# An antibody Fv against a ribosomal subunit interface protein

A phenylalanine sits on a helix among charged neighbours, offering an aromatic ring in a largely polar surface. It marks the site studied here, on the ribosomal subunit interface protein of a Calditrichota bacterium (the sequence may represent a single domain). The binder is an antibody Fv. Every structure and every effect on binding described here is computed, and none is measured.

Target sequence: MQIEVTARHFKAPQELRDFISKKVHKLDRYFDGVLNCRVILSSDDGQEVVDIIAHAKKHQFTVRETGQRVDRVVSRAVRKLKIQLKRHKAKLIEK

Starting Fv: VH: EVQLVESGGGLVQPGGSLRLSCAASGFLFEISTMHWVRQAPGKGLEWVASIDVNEDTTSYADSVKGRFTISADTSKNTAYLQMNSLRAEDTAVYYCARESSYFLPGYWVDSIAYWGQGTLVTVSS VL: DIQMTQSPSSLSASVGDRVTITCRASQSIGSALAWYQQKPGSAPSLLIYSASYLESGVPSRFSGSRSGTDFTLTISSLQPEDFATYYCQQNYDPNSLTFGQGTKVEIK

Predicted complex (target, then binder):
């Protein structure tokens, strides 16, 4: 999958971009139909916000998480997306 | 700039204990994978232990399992190696090291790219 | 456990020589191999990652290649600063990293 990381409230260092890319790339283990994924780092009311938008051929997945530390917020957002991808794959198999 | 500074080495008797520290700066410690690699005098490199600081998962060489514990304290940006039941064969310079990620067409690799200066541990009667 | 067998253990060479060092993995590791240089009294430094990619700042006279489980580090024209010990290291198994025993490159 193609991965794009955008930070809107700070200059994201390369190591943070690499960390996010590795976490998202591992999601292919659960559903390999994601074509591209956008991860948006922002701030809202003093909280770190992570939005992930993942595009498959006929479906879009979105998650949002918030918290104090951006690395932990990313980890939670990716875990939430993992759950959505597993559910989607299970629905495809049932049909 | 990335800095790794080891401390806590010294002379210890067989069966004794030491705790090594690796003070880290210049990178996001909480998302890093950290290693301890040792080198006995006049010998080659031997991997000892690793920690994925974000996932808090650890791995150990067979030669140290059950005796050594790697840990990390993100509030102090410091990795530790607790060494118990020390033996003469544990005598070495101990390096703290950090992985970098390298993204290539279609895959990535993680390789140790940063090393501290090392701290000498001598286990002798 | 993946064993890395490095050869030769040492070699003598002159400035300008082509130097080749080999490393064999005890099983398939794909391209998950790094090469390190260590000078006396110093920590190792990364030369090559993923079998054939140069780390930033490494001179182009260094190259790496793979054939099956055999890996080669080549120095096309040896320089005075290249007299050091070289180690291969597999990172195919994230739970059990292993180094080759090292190759010392000495001045002839």
């Amino acid at each position: 999958m193609q991965i794009e990381v955008t930070a809107r409230h700070f200059k994201a260092p390369q190591e943070l971009r690499d960390f996010i890319s590795k976490k998202v790339h591992k999601l292919d283990r659960y559903f390999d139909g994601v074509l591209n994924c956008r991860v948006i780092l922002s701030s809202d009311d003093g909280q770190e916000v992570v939005d992930i938008i993942a595009h498959a051929k006929k479906h879009q997945f979105t998650v949002r998480e918030t918290g104090q530390r951006v690395d932990r917020v990313v980890s939670r957002a990716v875990r939430k997306l993992k759950i959505q991808l597993k559910r989607h794959k299970a629905k495809l198999i049932e049909k | 700039e990335v800095q790794l500074v080891e401390s806590g080495g010294g002379l210890v008797q067989p069966g004794g204990s030491l705790r090594l520290s690796c003070a880290a700066s210049g990178f996001l410690f909480e998302i890093s994978t950290m290693h301890w690699v040792r080198q006995a005098p006049g010998k080659g490199l031997e991997w000892v232990a690793s920690i994925d600081v974000n996932e808090d998962t650890t791995s150990y060489a067979d030669s140290v399992k059950g005796r050594f514990t790697i840990s990390a304290d993100t509030s102090k940006n410091t990795a530790y190696l607790q060494m118990n039941s020390l033996r003469a064969e544990d005598t070495a310079v101990y390096y703290c090291a950090r992985e970098s990620s390298y993204f290539l067409p279609g895959y990535w690799v993680d390789s140790i790219a940063y090393w501290g200066q090392g701290t000498l541990v001598t286990v002798s009667s | 456990d993946i064993q890395m067998t490095q050869s030769p253990s040492s070699l003598s060479a002159s400035v300008g020589d082509r130097v080749t060092i080999t490393c064999r993995a005890s099983q398939s590791i794909g391209s998950a191999l790094a090469w390190y240089q260590q000078k006396p009294g110093s920590a190792p430094s990364l030369l090559i990652y993923s079998a054939s990619y140069l780390e930033s700042g490494v001179p182009s006279r260094f190259s790496g290649s793979r054939s099956g489980t055999d890996f080669t580090l080549t120095i096309s024209s040896l320089q005075p600063e290249d007299f050091a010990t070289y180690y291969c290291q597999q990172n195919y198994d994230p739970n059990s990293l292993t180094f080759g025993q090292g190759t010392k490159v000495e001045i002839k």

The prefixes H: and L: mark the binder's heavy and light chains, and residues without a prefix belong to the target. Numbering is sequential along each chain and follows no antibody convention.

The phenylalanine is Phe19. Its helix also carries Glu15, Leu16, Asp18, Ser21, Lys22, Lys23 and His25, while Asp71, Arg72 and Ser75 lie on a second helical stretch. Each variant is built on the best design so far, called the reference, and compared with it. The starting Fv is the first reference.

## 1. H:Asn54Gln + L:Ala32Glu + L:Asn91Val

In a word, the prediction for H:Asn54Gln + L:Ala32Glu + L:Asn91Val is "better". In CDR-H2, H:Asn54 rests against Phe19 and hydrogen-bonds to Lys23. Glutamine, one methylene longer, keeps both contacts, leans on Asp71, and adds hydrogen bonds to Asp71 and Ser75. An unfavourable approach of H:Glu30 to the likewise negative Asp71 also disappears.

Neither light-chain position, in CDR-L1 and CDR-L3, holds a lasting contact before or after. The glutamine is the most visible difference, but it cannot be credited alone. All three changes enter the reference.

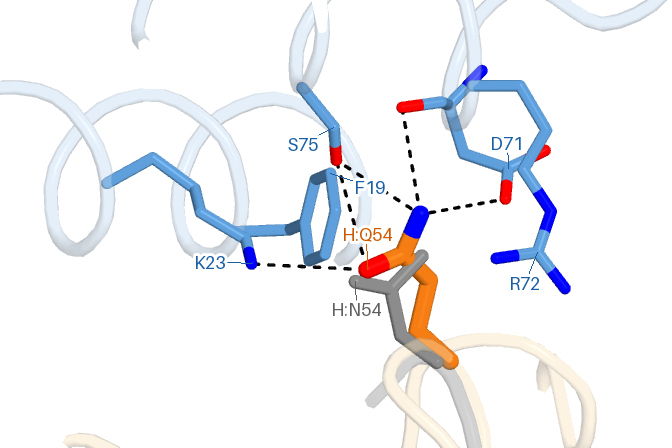
H:Asn54Gln near Phe19, Lys23, Asp71 and Ser75, with the old side chain in gray, the new one in orange and target residues in blue. Only one of the repeated predictions is pictured each time, with dashes for its possible hydrogen bonds; the discussion ignores those that don't recur across predictions.

## 2. H:Trp108Gly

Against the reference, H:Trp108Gly likely loses on binding by a wide margin. The CDR-H3 tryptophan lies across Lys22, His25 and Lys26, and with glycine the Fv can no longer be placed reliably. A broad indole ring suits the hydrocarbon stems of lysines and the ring of histidine, so removing it probably costs a major anchor. The tryptophan stays.

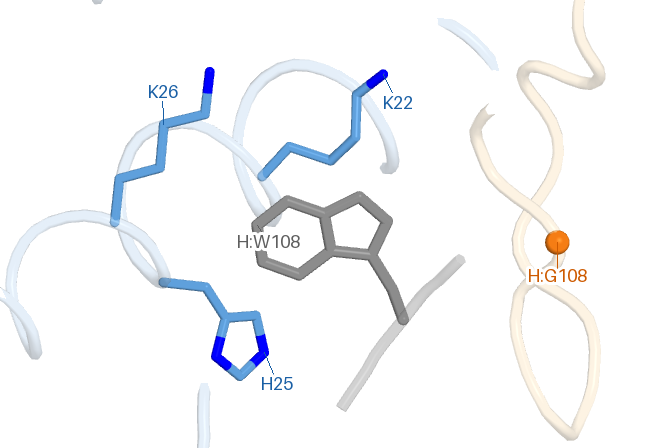
H:Trp108Gly beside Lys22, His25 and Lys26, with the variant laid onto the earlier pose.

## 3. H:Glu30Tyr

Computed binding places H:Glu30Tyr above the reference. The CDR-H1 glutamate only grazes Arg69, whereas tyrosine settles against Asp71. The gain plausibly comes from added contact surface and from removing a negative charge near an acidic residue. H:Tyr30 is carried forward.

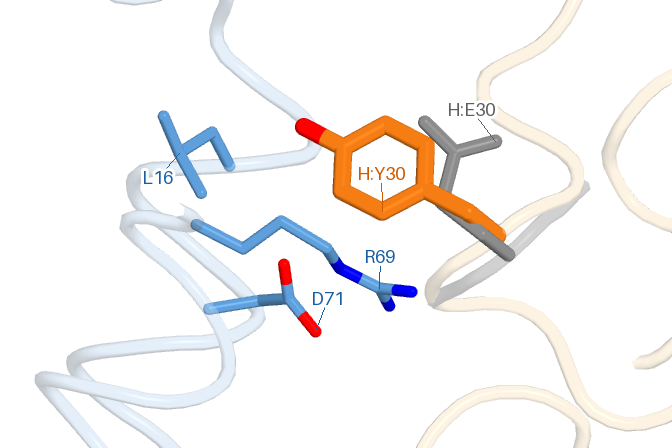
H:Glu30Tyr with Leu16, Arg69 and Asp71.

## 4. H:Tyr107Arg

Versus the reference, H:Tyr107Arg is predicted to bind better. Both side chains merely brush His25 from CDR-H3, so the contacts do not explain the gain. An effect on loop shape or overall charge is possible. H:Arg107 joins the reference.

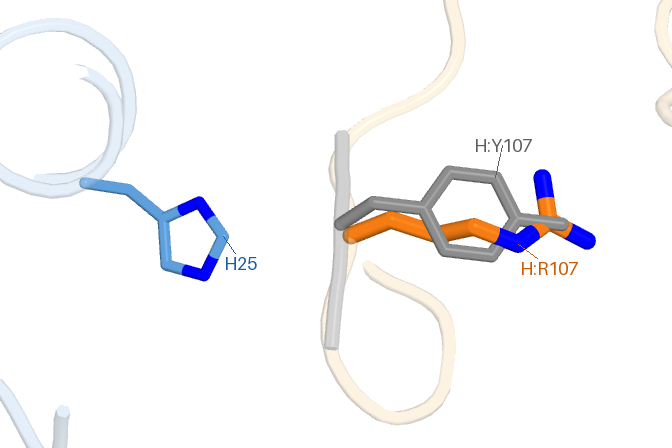
H:Tyr107Arg next to His25.

## 5. H:Tyr30Ser + H:Met34Phe + H:Gln54Asn

With H:Tyr30Ser + H:Met34Phe + H:Gln54Asn, predicted binding goes down sharply. Serine exchanges the tyrosine's packing for hydrogen bonds to Arg69 and Asp71. In the current reference, H:Gln54 touches Phe19 and Asp71 and hydrogen-bonds to Ser75 and to Asp71, including its backbone. Asparagine keeps Phe19 and Ser75 and bonds to Lys23, but lets go of Asp71.

Position H:34 stays clear of the target, although a bulkier residue there could disturb CDR-H1. Indeed, H:Leu28 shifts from Pro13 to Leu16, and H:Ile31 loses Leu16. New hydrogen bonds evidently do not guarantee a better prediction, and the variant is dropped.

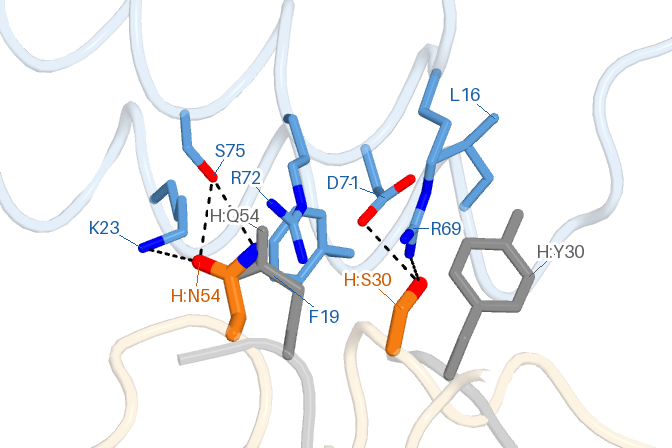
H:Gln54Asn and H:Tyr30Ser with Phe19, Lys23, Arg69, Asp71 and Ser75.

## 6. H:Tyr30Phe + H:Arg98Gly + H:Ser101Glu

The forecast for H:Tyr30Phe + H:Arg98Gly + H:Ser101Glu comes down to "much worse". No dependable binding arrangement emerges. The changes remove the hydroxyl of H:Tyr30, the salt bridge from H:Arg98 to Glu15, and the serine that hydrogen-bonds to Lys22. Glycine may also loosen the base of CDR-H3. Their shares of the loss cannot be separated, and none is kept.

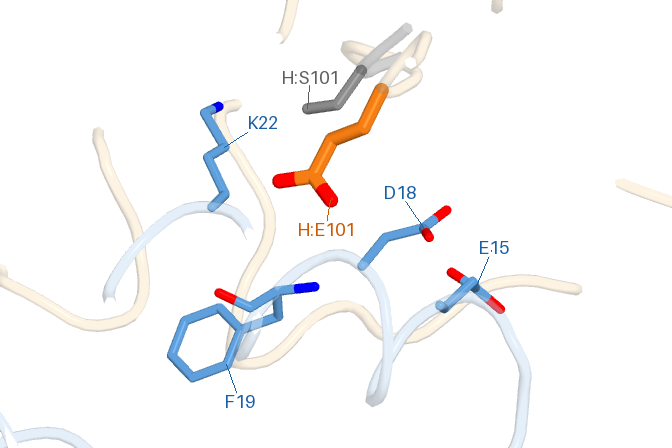
H:Ser101Glu near Asp18, Phe19 and Lys22, with the variant laid onto the earlier pose.

## 7. H:Ile31Trp

H:Ile31Trp likely loses heavily to the reference on binding. The CDR-H1 isoleucine nestles among Glu15, Leu16, Phe19 and Asp71, touching both helical stretches. With tryptophan, the position of the Fv becomes uncertain. This partly hydrophobic recess seems to fit a compact branched side chain and to lack room for an indole, so isoleucine remains.

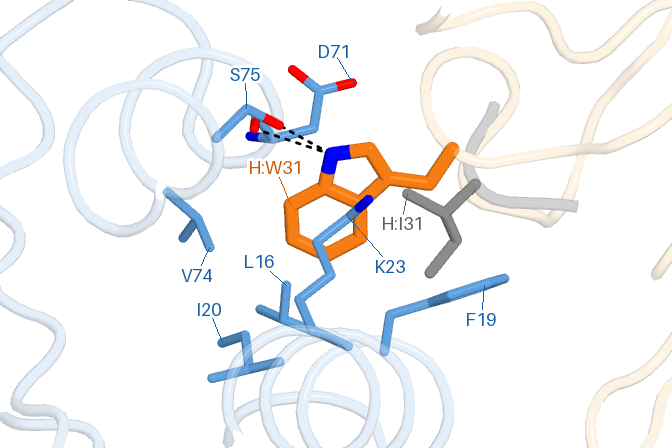
H:Ile31Trp among Leu16, Phe19, Lys23 and Asp71.

## 8. H:Leu28Glu + H:Ile31Tyr + H:Trp108Lys

The model puts H:Leu28Glu + H:Ile31Tyr + H:Trp108Lys far below the reference. It finds no trustworthy placement for this variant. In the reference, H:Leu28 lies against Pro13 and Glu15, H:Ile31 fills its recess, and H:Trp108 now covers Asp18, Ser21, Lys22 and His25.

Each change carries a plausible penalty: an acid beside Glu15, a large ring in the recess, and a positive charge beside Lys22. Any of them could contribute, and all are discarded.

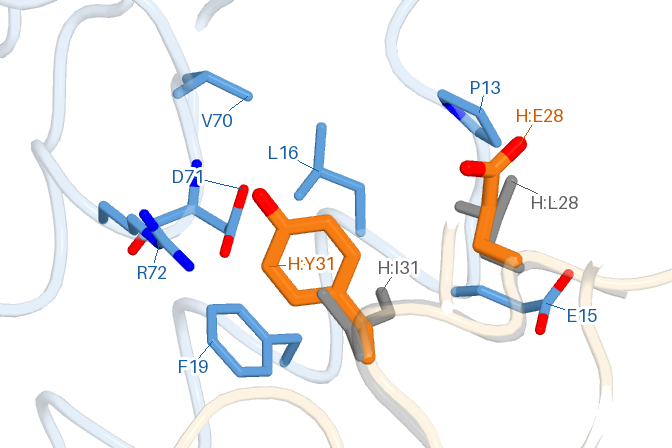
H:Ile31Tyr and H:Leu28Glu near Pro13, Glu15, Leu16, Phe19 and Asp71, with the variant laid onto the earlier pose.

## 9. H:Gln54Ser + H:Ser101Glu + H:Gly106His

Compared with the reference, H:Gln54Ser + H:Ser101Glu + H:Gly106His is expected to bind much worse. H:Ser54 still touches Phe19 and bonds to Asp71, and its backbone bonds to Arg72. It gives up the bonds to the Asp71 backbone and to Ser75, the latter passing to H:Glu55. H:Glu101 replaces a hydrogen bond to Lys22 with packing and a salt bridge, while H:His106 loses the glycine's faint touch on His25.

These contacts look reasonable and do not account for so large a fall. The reference stands.

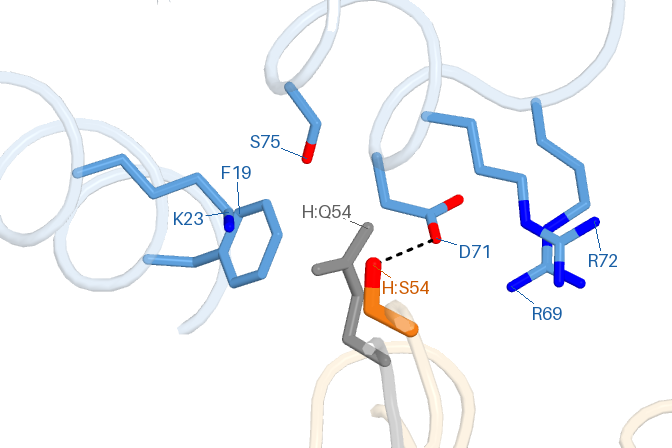
H:Gln54Ser with Phe19, Asp71, Arg72 and Ser75.

## 10. H:Gly106Pro

For H:Gly106Pro, modelled binding goes down. The glycine only skims His25 and proline makes no lasting contact, but the surrounding CDR-H3 contacts rearrange. H:Ser101 loses its bond to Lys22, and H:Trp108 leaves Asp18 and Ser21.

New contacts appear without making up the loss: the H:Ser100 backbone with Lys22, H:Phe103 with Ile3, and a salt bridge from H:Glu55 to Arg79. Proline's restricted backbone probably reshapes the loop, so glycine is retained.

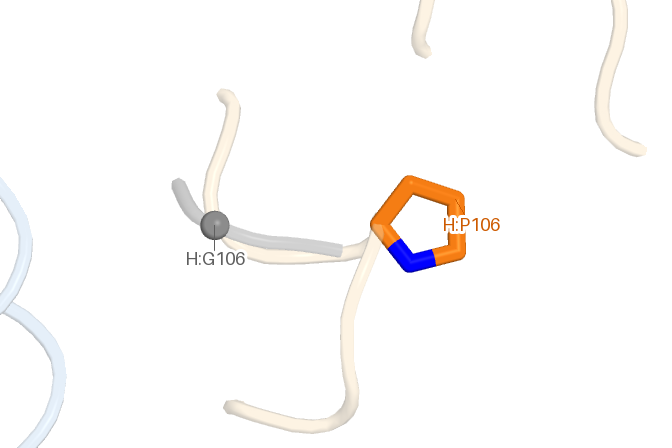
H:Gly106Pro with the old binder laid onto the new pose, and no target residue close enough to be drawn.

## 11. H:Leu28His

The prediction for H:Leu28His can be summed up as "far worse". Like leucine, histidine contacts Pro13 and Glu15 and keeps the backbone hydrogen bond to Glu15, so the contacts leave the loss unexplained. A flat, polar ring may simply suit Pro13 and the stem of Glu15 less well than an aliphatic side chain. Leucine stays.

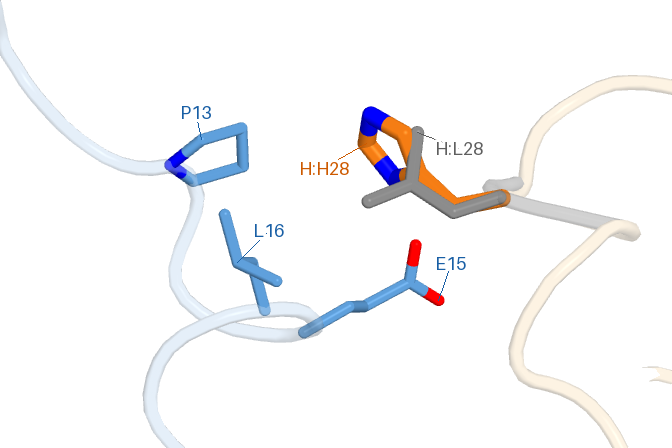
H:Leu28His against Pro13, Glu15 and Leu16.

## 12. H:Gln54Arg

Set against the reference, H:Gln54Arg likely suffers a large loss in binding. Arginine still touches Phe19 and Asp71 and bonds to Ser75, but it forms neither of the glutamine's hydrogen bonds to Asp71. It also brings a positive charge close to Arg72, and H:Ile31 loses Leu16.

Asp71 might seem to invite a basic partner, yet no salt bridge forms, and repulsion from Arg72 probably weighs against the change. It is not adopted.

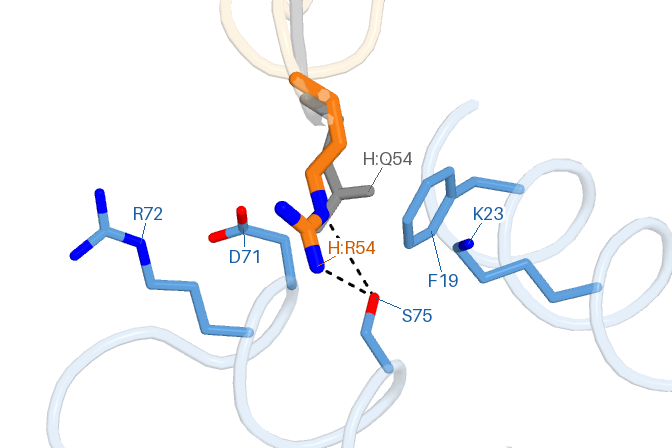
H:Gln54Arg with Phe19, Lys23, Asp71, Arg72 and Ser75.

## 13. H:Gln54Trp + H:Ser101Tyr + H:Trp108Gln

Calculation ranks H:Gln54Trp + H:Ser101Tyr + H:Trp108Gln far beneath the reference. The modelled complex is too uncertain to assign contacts. Bulky rings replace two polar residues that bond to Asp71, Ser75 and Lys22, while the ring covering Lys22 and His25 is removed. Crowding and lost packing are both plausible causes, and the variant is set aside.

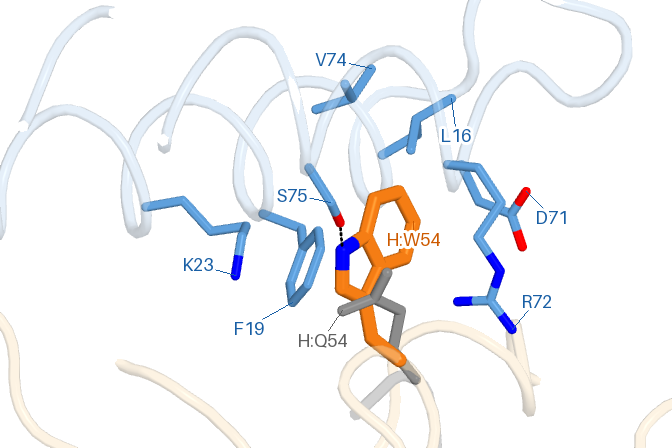
H:Gln54Trp among Phe19, Lys23, Asp71, Arg72 and Ser75.

## 14. H:Gln54Asn

Versus the reference, H:Gln54Asn is predicted to bind about equally well. Asparagine no longer leans on Asp71, but it keeps Phe19 and the hydrogen bonds to Asp71 and Ser75. It adds a bond to Lys23 and one from its backbone to Arg72. Elsewhere, H:Glu55 pairs with Arg79, and H:Leu28 gains Leu16 as H:Ile31 loses it.

Either neutral amide appears to serve here. The loss in variant 5 therefore probably involves its other changes, and the gain in variant 1 need not come from glutamine. With no clear advantage for asparagine, H:Gln54 remains.

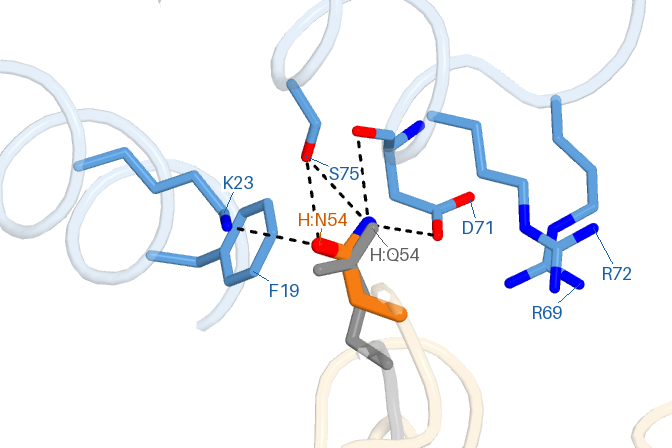
H:Gln54Asn with Phe19, Lys23, Asp71, Arg72 and Ser75.

## 15. H:Trp108His

With H:Trp108His, expected binding falls. Histidine contacts Lys22 and Lys26 but leaves Asp18, Ser21 and His25. H:Phe103 takes over Asp18 and Ser21, and H:Glu99 forms a salt bridge with Lys22 as H:Ser101 loses its bond there. The smaller ring seems to do part of the tryptophan's job, enough to keep a defined complex, but tryptophan is retained.

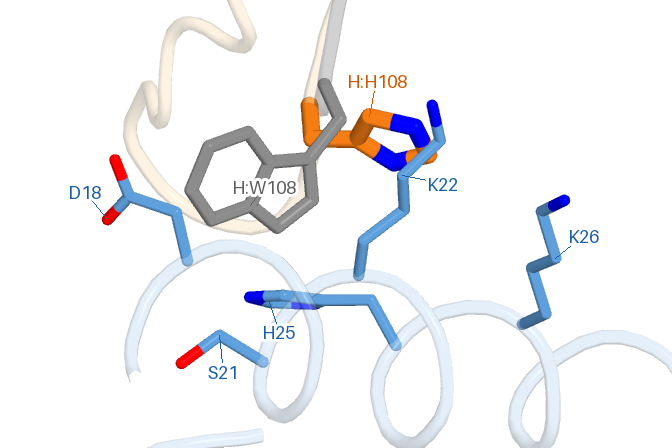
H:Trp108His beside Asp18, Ser21, Lys22, His25 and Lys26.

## 16. H:Phe27Ile + H:Arg98Phe + H:Arg107Lys

One word covers the prediction for H:Phe27Ile + H:Arg98Phe + H:Arg107Lys: "worse". Positions H:27 and H:107 keep their marginal contacts with Glu15 and His25, respectively, and H:Leu28 gains Leu16. Phenylalanine at H:98 cannot form the salt bridge to Glu15 and makes no lasting contact in its place. That lost charge pair is the most evident suspect, though it is not tested alone. None of the changes is kept.

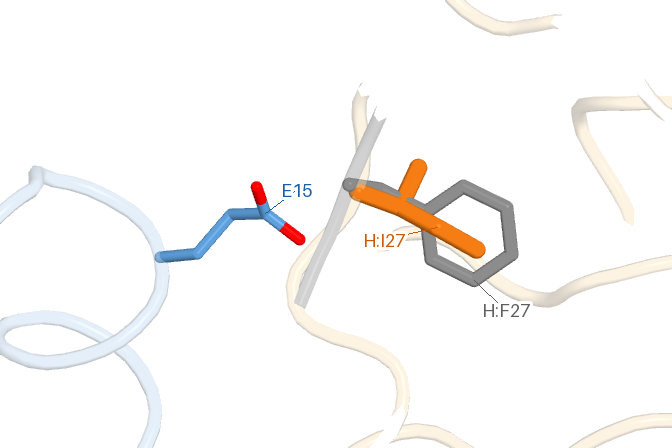
H:Phe27Ile next to Glu15.

## 17. H:Trp108Lys

Against the reference, H:Trp108Lys likely loses badly on binding. Without the ring over Asp18, Ser21, Lys22 and His25, the Fv again lacks a well-defined position. Lysine offers a narrow, flexible chain and a charge that Lys22 may repel. This change alone thus produces the kind of loss seen in variant 8, and the reference is unchanged.

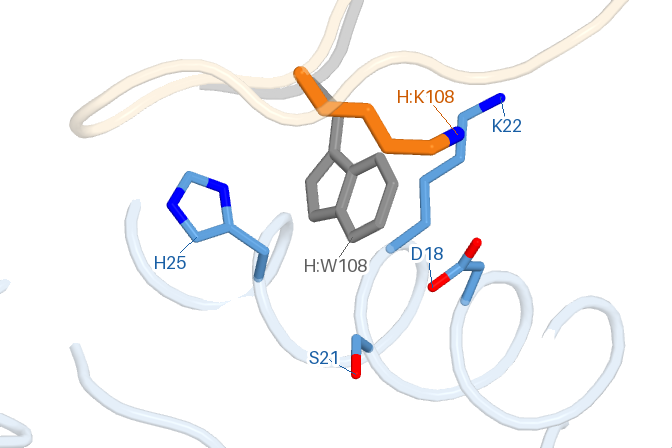
H:Trp108Lys near Asp18, Ser21, Lys22 and His25, with the variant laid onto the earlier pose.

## The resulting design

The best design is variant 4, which differs from the start by H:Glu30Tyr + H:Asn54Gln + H:Tyr107Arg + L:Ala32Glu + L:Asn91Val. It is predicted to bind far better than the starting Fv, through a confidently modelled interface.

Final Fv: VH: EVQLVESGGGLVQPGGSLRLSCAASGFLFYISTMHWVRQAPGKGLEWVASIDVQEDTTSYADSVKGRFTISADTSKNTAYLQMNSLRAEDTAVYYCARESSYFLPGRWVDSIAYWGQGTLVTVSS VL: DIQMTQSPSSLSASVGDRVTITCRASQSIGSELAWYQQKPGSAPSLLIYSASYLESGVPSRFSGSRSGTDFTLTISSLQPEDFATYYCQQVYDPNSLTFGQGTKVEIK

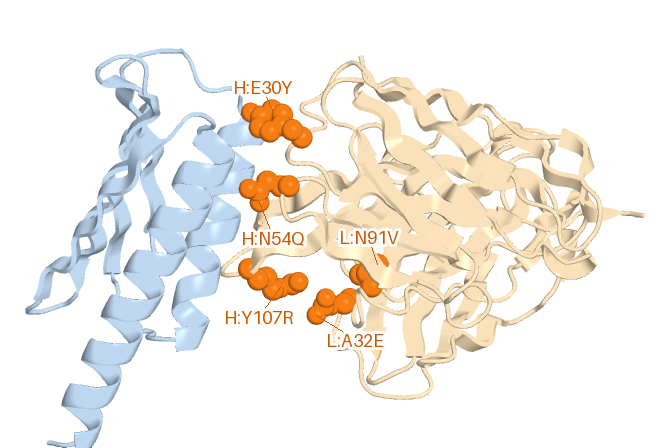
The whole final complex, with the target in pale blue, the binder in pale orange and the side chains that differ from the start as orange spheres.

## What this target asks of a binder

The predictions favor a heavy-chain interface built on close packing. They call for a large aromatic at H:108 over Lys22 and His25, where histidine is a partial substitute and glycine or lysine costs far more. They favor compact aliphatic residues at H:31, against Leu16 and Phe19, and at H:28, against Pro13 and Glu15. Beside Asp71, they prefer tyrosine to glutamate at H:30 and accept either neutral amide at H:54.

Polar pairs complete the modelled interface: H:Arg98 with Glu15, H:Glu55 with Lys23, and H:Ser101 and H:Asp110 with Lys22. None is tested in isolation. Arginine is favored over tyrosine at H:107, for reasons the contacts do not reveal.

The predictions argue against tryptophan at H:31, histidine at H:28, arginine at H:54 near Arg72, and proline at H:106. A new hydrogen bond or salt bridge is not by itself a sign of better predicted binding.